Engineer: The target is a bacterial bifunctional deaminase-reductase C-terminal domain-containing protein from Bacteroidales: MTAMAKVRLLAVLTMDGCPAETTGLSGRWLGSDQYGIGALKEAATCVLTEDTSLTLLSNRTEQTDDSLNYLIEATEKTAGIINGMIRMRLVDEIILYMVPVIAGNGSRLFQSSLPESEWTCTESKRWKDNIIRITYGRKTPRQPVVVFKK

The starting design is a 73-residue minibinder: MSMFELAKKFKNKKELMDYLYKEFMKIAKKKGKSKKEAEEFFEQFREYISKFPDASFQEILFYYDYAKNFYFN

Folding the sequences together gives this model.
Amino acid sequence: MTAMAKVRLLAVLTMDGCPAETTGLSGRWLGSDQYGIGALKEAATCVLTEDTSLTLLSNRTEQTDDSLNYLIEATEKTAGIINGMIRMRLVDEIILYMVPVIAGNGSRLFQSSLPESEWTCTESKRWKDNIIRITYGRKTPRQPVVVFKK
Amino acid sequence: MSMFELAKKFKNKKELMDYLYKEFMKIAKKKGKSKKEAEEFFEQFREYISKFPDASFQEILFYYDYAKNFYFN
Repeated sequence: MTAMAKVRLLAVLTMDGCPAETTGLSGRWLGSDQYGIGALKEAATCVLTEDTSLTLLSNRTEQTDDSLNYLIEATEKTAGIINGMIRMRLVDEIILYMVPVIAGNGSRLFQSSLPESEWTCTESKRWKDNIIRITYGRKTPRQPVVVFKK
Repeated sequence: MSMFELAKKFKNKKELMDYLYKEFMKIAKKKGKSKKEAEEFFEQFREYISKFPDASFQEILFYYDYAKNFYFN
């Protein structure tokens, strides 16, 4: 039984679930490092991007030591891959920052077709300027990667 | 070109899947793989994608990259 790397999703969202970068009203919260976002990025051993390989991620998370943690930040460019990672239960932890803005016609990060799942709140914090952070841990066991047969 | 940028080039899912099929079979031919076996594998991929009707084209490309690496490695 080997330790598994932790895959963390960092998402800074509006109240209606849109990446905060997609609305100008969120700018006051996005230009500040006082919420610990920079520290989360610095603590990651590997930062995942829109070009992340599912094969690489699957192999690494099954056979790496406890010190490895992977971080993917929710942006317009990564939203599609993030939804794929969630469907495959490859995300172990969601660090959700909610900015106090309703985007309205923004594109939501989480697709409506995502399978239903339950998460456990492990930490939360509210700042004076009304941004809130909630950290959720996955309740369900990590699922095997998509199985294909040769 | 990134998967994000590539995803923007398609008008609909059929166009994307047809493109991927053509690319997959081109690689299979270059690597000397059986046409029948490659087609059967690509149908596994199509079946998988069909489970997620709302998946974005970027997400489909994400899964295609996995399937491609699995089959050809």

What does the site look like?

Analyst: The target offers a helical face around L54 and G80 to M88, with loops nearby and a tail ending at K150. The binder meets it mainly with helices 3 and 4, plus the start of helix 1. Every structure and outcome here comes from computation, not measurement. Each variant is compared with the template, the best design so far.

Engineer: Binder Q58 hydrogen-bonds to the backbone of target K77 and G80, and binder A67 rests on target F148. Is Q58F/A67M predicted to engage the target more strongly?

Analyst: No, less strongly, and no reliable pose emerges. Phenylalanine cannot make glutamine's hydrogen bonds, and methionine may crowd the tail, so either could be responsible.

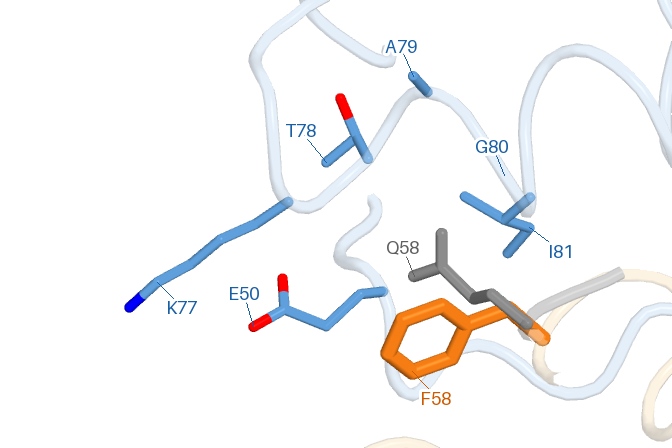
Q58F near target K77, G80 and I81, with the old side chain gray, the new one orange and target residues blue. Only one of the repeated predictions is pictured each time, with dashes for its possible hydrogen bonds; the description keeps to bonds found in a majority of the models.

Engineer: Binder F41 lies against target F148 and K149, while binder E59 forms a salt bridge with target R87. How does predicted binding shift with F41M/E59Q?

Analyst: It shifts downward, leaving the binder's placement uncertain. Losing the charge pair is a plausible cause, though an aromatic contact is removed too.

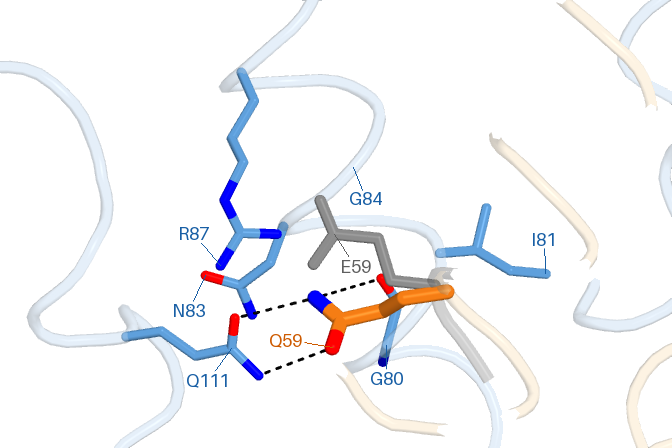
E59Q near target N83, G84 and R87.

Engineer: Binder M3 makes a backbone hydrogen bond to target D51, and binder F4 sits on target E76 and K77. Is predicted binding preserved in M3L/F4Y?

Analyst: Preserved and improved, so this becomes the template. Y4 keeps the ring's packing and adds a hydrogen bond to target E76, while L3 only grazes target E50 and T52. The new hydroxyl probably helps, but its effect isn't isolated.

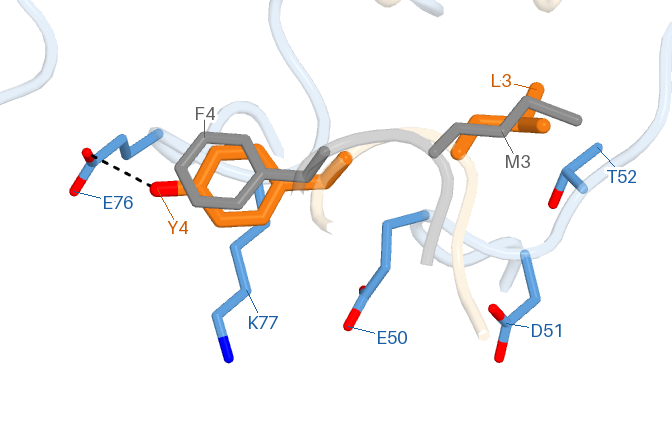
M3L and F4Y near target E50, D51, E76 and K77.

Engineer: Y4K/Y71W replaces that tyrosine and another that just brushes target K150. Can it be regarded as beneficial in the prediction?

Analyst: No, it is severely detrimental, and the model cannot place the binder with confidence. Lysine gives up the ring and may be repelled by target K77. The bulky tryptophan could also contribute.

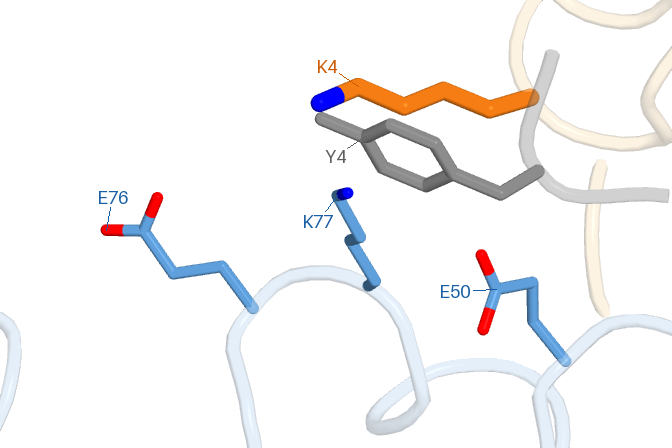
Y4K near target E50, E76 and K77.

Engineer: Binder Y63 contacts target M88, and binder Y71 is still skimming target K150. Does Y63L/Y71F raise, lower or preserve predicted binding?

Analyst: It raises it, and both mutations enter the template. L63 touches target G84 and M88, binder Y66 gains contact with M88, and F71 remains peripheral. A smaller hydrophobic side chain may let helix 4 settle better against the target helix.

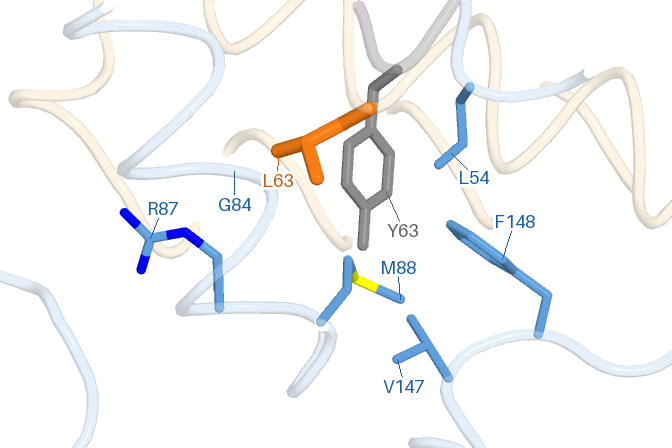
Y63L near target G84, R87 and M88.

Engineer: Binder F52 leans on target R87, whereas binder Y64 and K68 have no consistent partner. Should we expect F52I/Y64F/K68S to engage more strongly?

Analyst: Yes, the predicted engagement is stronger, and all three are carried forward. I52 keeps the contact with target R87, binder Y48 gains one, and binder Y66 reaches target L90. F64 and S68 stay off the interface. Isoleucine may leave more room around the arginine, but the gain belongs to the group.

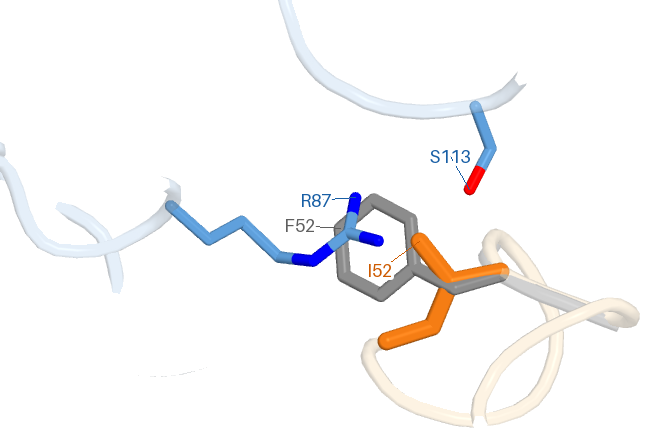
F52I near target R87 and S113.

Engineer: I52K/N73R changes that neighbor of target R87, plus the binder's last residue, which lightly touches target K150. Which way does predicted binding move?

Analyst: Downward, so I52 and N73 stay. R73 makes a backbone hydrogen bond to target K150, but K52 puts a positive charge beside target R87. Repulsion is the likely cost, even though binder D54 now forms a salt bridge with that arginine.

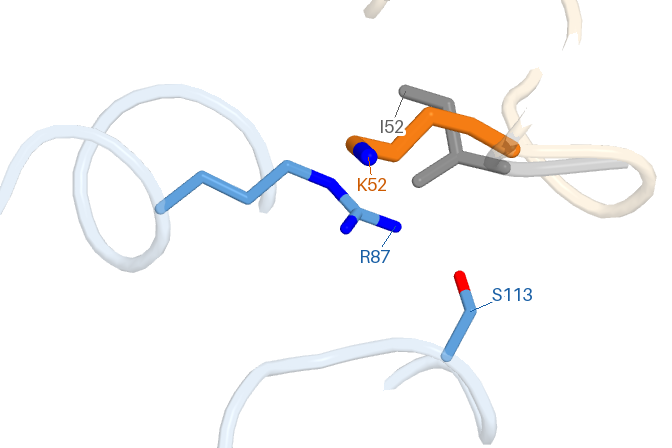
I52K near target R87 and S113.

Engineer: Binder Y48 spans target R87, M88, V147 and F148, and binder L63 also meets M88. Does predicted binding hold up in Y48D/L63T?

Analyst: No, it's greatly reduced. D48 retains only target F148, T63 hardly reaches M88, and hydrogen bonds to the target's tail disappear. Short polar side chains seem unable to cover the nonpolar surface between helix and tail.

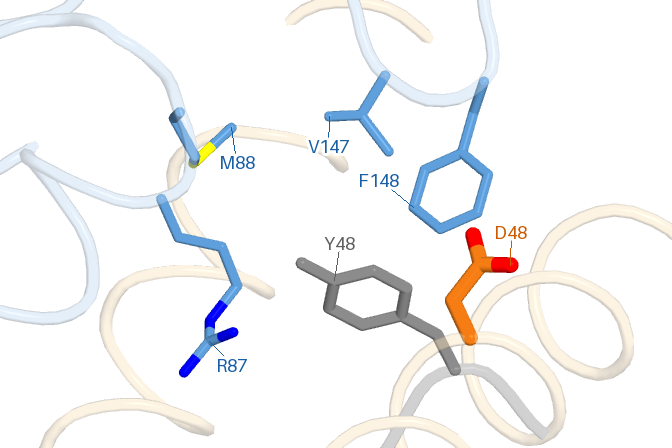
Y48D near target R87, M88, V147 and F148.

Engineer: Binder Q44 hydrogen-bonds to the backbone of target K149. Binder F62 nestles among target L54, I81, G84, M85 and L90. Is Q44F/F62Y expected to be beneficial?

Analyst: No, it is predicted to be detrimental. F44 lies on target V147 and F148 without the hydrogen bond, and Y62 loses target L54 and L90. The hydroxyl that suits binder position 4 probably fits poorly in this greasy pocket, although both mutations sacrifice something.

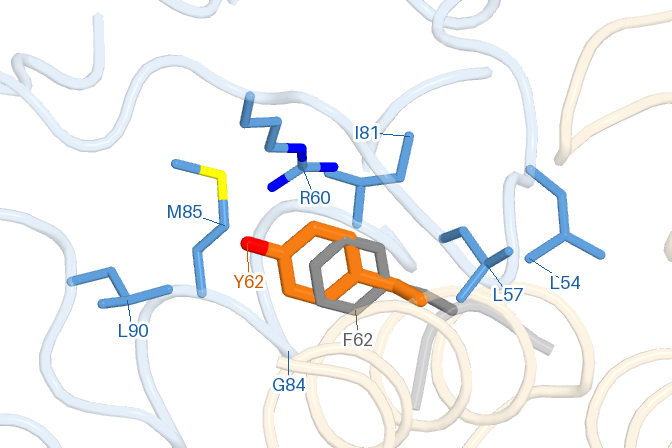
F62Y among target L54, I81, M85 and L90.

Engineer: Binder M1 grazes target D51, binder M25 has no regular contact, and binder D65 touches target L54. Does M1P/M25L/D65E raise, lower or preserve modelled binding?

Analyst: It preserves it, and the template is unchanged. E65 keeps the same charge and the same partner, while P1 and L25 have no lasting contact. Target R87 trades binder Y48 for a salt bridge with binder D54, so that exchange alone seems to say little about the outcome.

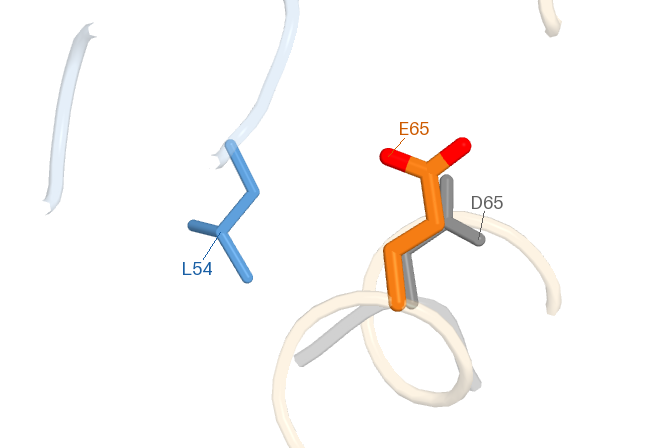
D65E beside target L54.

Engineer: Binder F45 rests on target F148, next to the bridge that binder Y48 makes from target helix to tail. Will F45E/Y48F engage more strongly in the model?

Analyst: No, less strongly. E45 makes no stable contact, F48 only skims target R87 and M88, and binder Q44 and F70 lose their hydrogen bonds to the tail. The aromatic cluster appears to loosen, whether from the added charge, the missing hydroxyl or both.

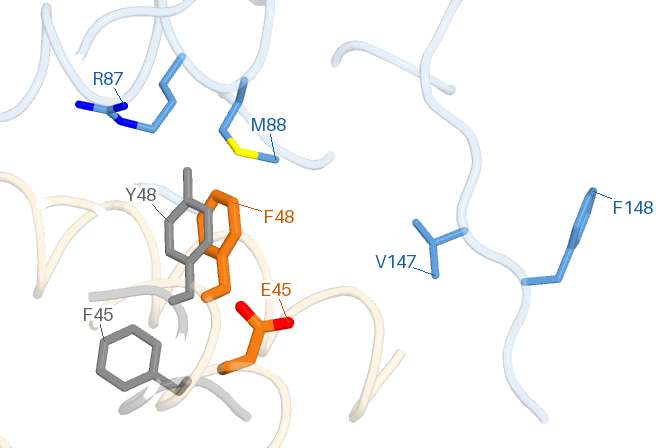
F45E and Y48F near target R87, M88, V147 and F148.

Engineer: F45D/E59S alters that same partner of target F148, along with the glutamate that pairs with target R87 and hydrogen-bonds to target Q111. How does predicted binding shift?

Analyst: Sharply downward. D45 still touches target F148, but binder Q44 and F70 no longer do. S59 hydrogen-bonds to the backbone of target G80 and loses both R87 and Q111. Two separate anchors are probably weakened at once.

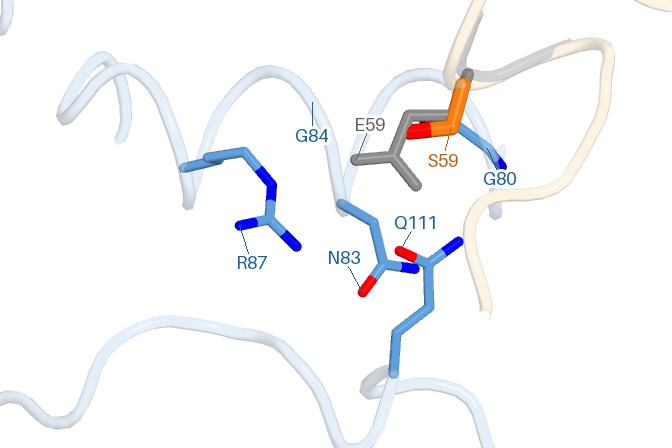
E59S near target G80, R87 and Q111.

Engineer: Binder D54 hydrogen-bonds to target Q111, S112 and S113. Binder Q58 grips the backbone around target G80, and binder F62 fills the hydrophobic pocket. Is predicted binding preserved in D54G/Q58I/F62L?

Analyst: No, it's drastically reduced, with no trustworthy arrangement of the chains. The variant removes side-chain hydrogen bonding at two positions and shrinks the pocket residue, so no single cause can be picked out.

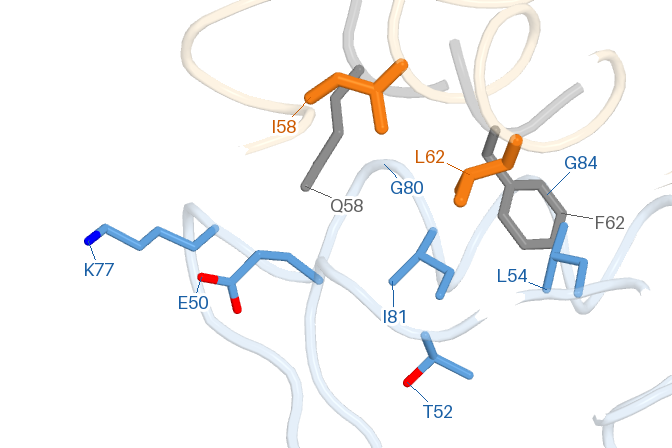
Q58I and F62L near target L54, K77, G80 and I81.

Engineer: F62L/F71M pairs the same pocket mutation with one that sits at the fringe, by target K150. Does the prediction count it as beneficial?

Analyst: No, it is strongly detrimental. L62 keeps only target I81, and binder L3 and Y48 lose contacts with the target helix. M71 grazes target K150 as before, which points to an underfilled pocket as the likelier cause.

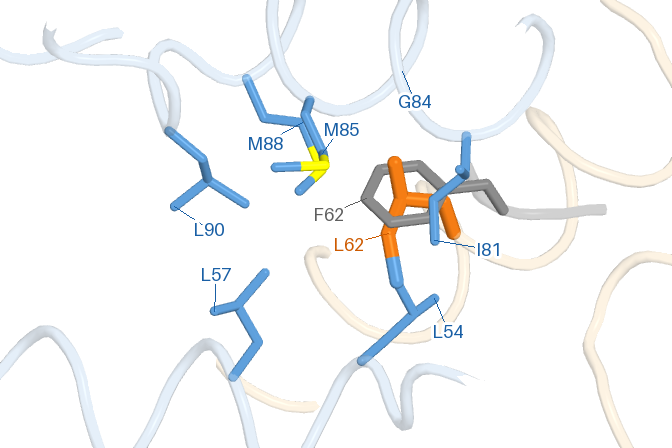
F62L among target L54, I81, M85 and L90.

Engineer: Binder L3 now lies against target I81, and binder E59 reaches target R87 and Q111. Does L3D/E59D raise, lower or preserve predicted binding?

Analyst: It lowers it substantially, and the docking becomes uncertain. D3 would put a charge by a hydrophobic residue. D59 keeps the negative charge but is one carbon shorter, perhaps too short for its partners.

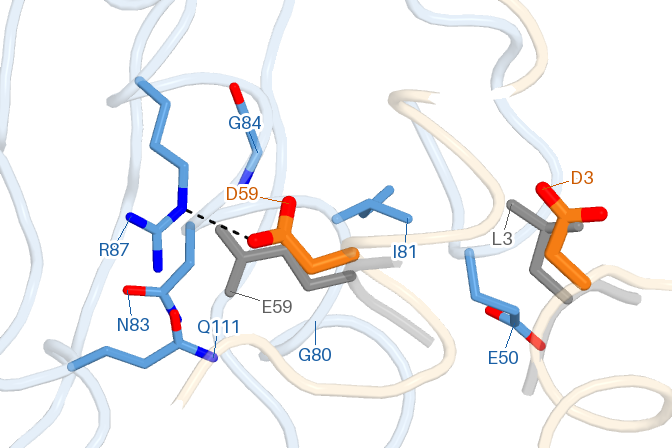
L3D and E59D near target I81, R87 and Q111.

Engineer: Binder Q44 contacts target F148 and K149, and binder L63 sits on target M88. Is Q44R/L63Y expected to engage more strongly?

Analyst: No, predicted engagement is much weaker. R44 keeps the backbone hydrogen bond to target K149 but loses its packing, and adds positive charge near the tail's lysines. Y63 touches target L54 and M88, while binder Y48 loses M88. Crowding would fit the earlier gain with leucine, though neither variant changes position 63 alone.

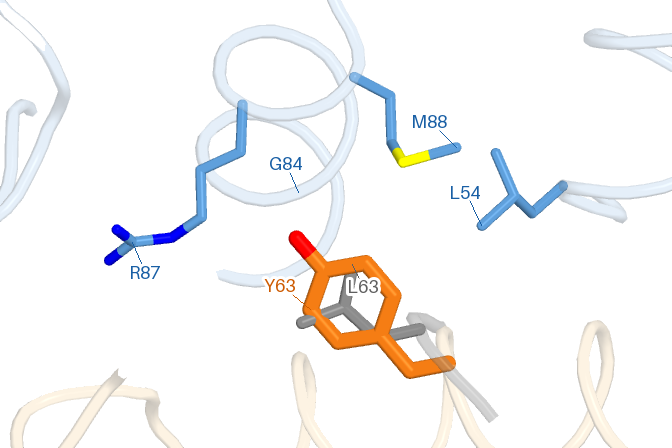
L63Y near target L54, G84 and M88.

Engineer: Binder L3 touches target I81, and binder Q58 hydrogen-bonds to the backbone of target K77, G80 and I81. Where does L3F/Q58E take predicted binding?

Analyst: Downward. F3 adds contact with target L54, but E58 loses the hydrogen bonds and merely brushes its neighbors. Glutamine's amide can donate to backbone carbonyls and a carboxylate cannot, which probably matters more than their similar shape.

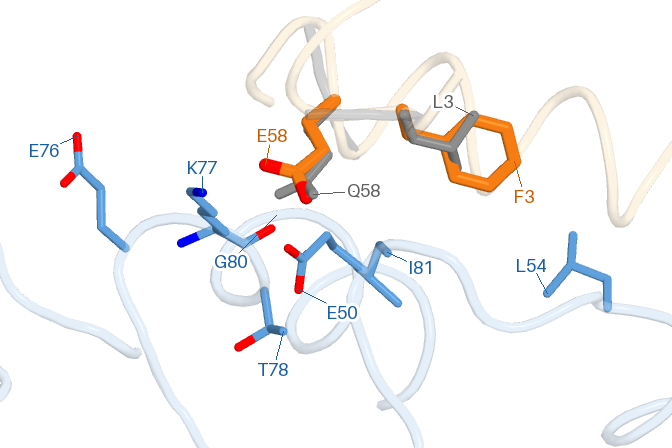
L3F and Q58E near target L54, K77, G80 and I81.

Engineer: Binder Y4 contacts target E50, E76 and K77, and binder F70 lies along target F148 to K150. Is predicted binding preserved in Y4R/F70Y?

Analyst: No, it's reduced. Y70 keeps its contacts and adds a hydrogen bond to the backbone of target F148. However, R4 loses target E50 and E76 and brings like charge close to K77. That seems the likelier cost, echoing the lysine variant.

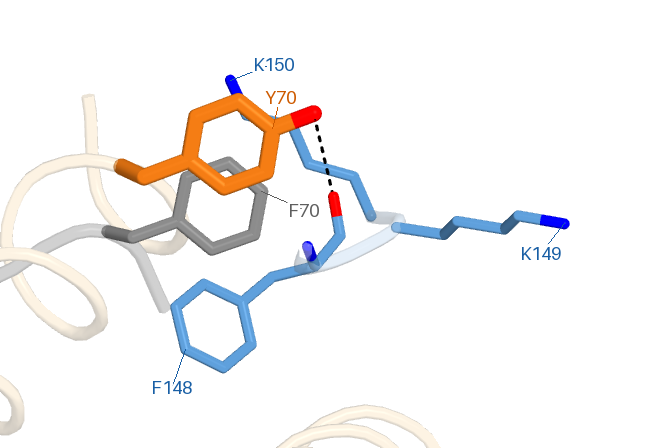
F70Y alongside target F148, K149 and K150.

Engineer: Which design comes out best overall?

Analyst: The one carrying M3L/F4Y/F52I/Y63L/Y64F/K68S/Y71F: MSLYELAKKFKNKKELMDYLYKEFMKIAKKKGKSKKEAEEFFEQFREYISKIPDASFQEILFLFDYASNFFFN

Its predicted binding is far better than the starting design's, and its interface is modelled with confidence.

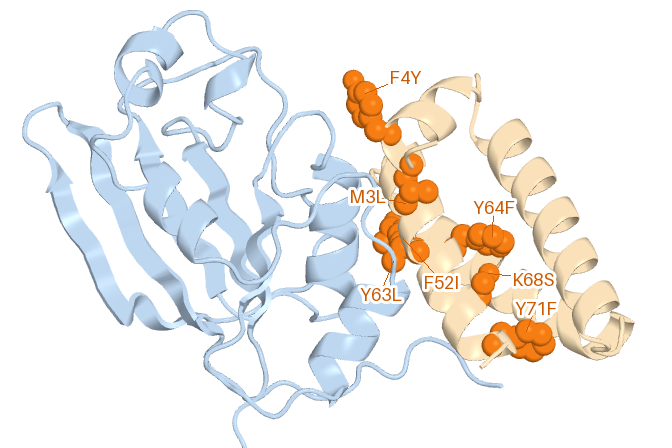
The final complex, with the target pale blue, the binder pale orange and side chains that differ from the start as orange spheres.

Engineer: What does this target want from a binder?

Analyst: Mutations always come in groups here, so individual roles are inferred. The predictions favor a hydrophobic center on the binder: F62 filling the pocket by target I81 and M85, with a compact L63 and aromatic Y48 and Y66 around target M88. Binder F41, F45 and F70 cover the tail at target F148.

Around that center, they favor well-matched polar groups. Binder Q44 and Q58 hydrogen-bond to target backbone, binder E59 reaches target R87, and binder D54 holds the loop at target S112. At the edges, binder Y4 suits target E76, and nonpolar L3 and I52 suit target I81 and R87.

They disfavor positive charge at binder positions 4 and 52, acids at 3, 45 and 48, a smaller or more polar residue at 62, and anything that gives up glutamine's hydrogen bonds at 58 or glutamate's charge and reach at 59.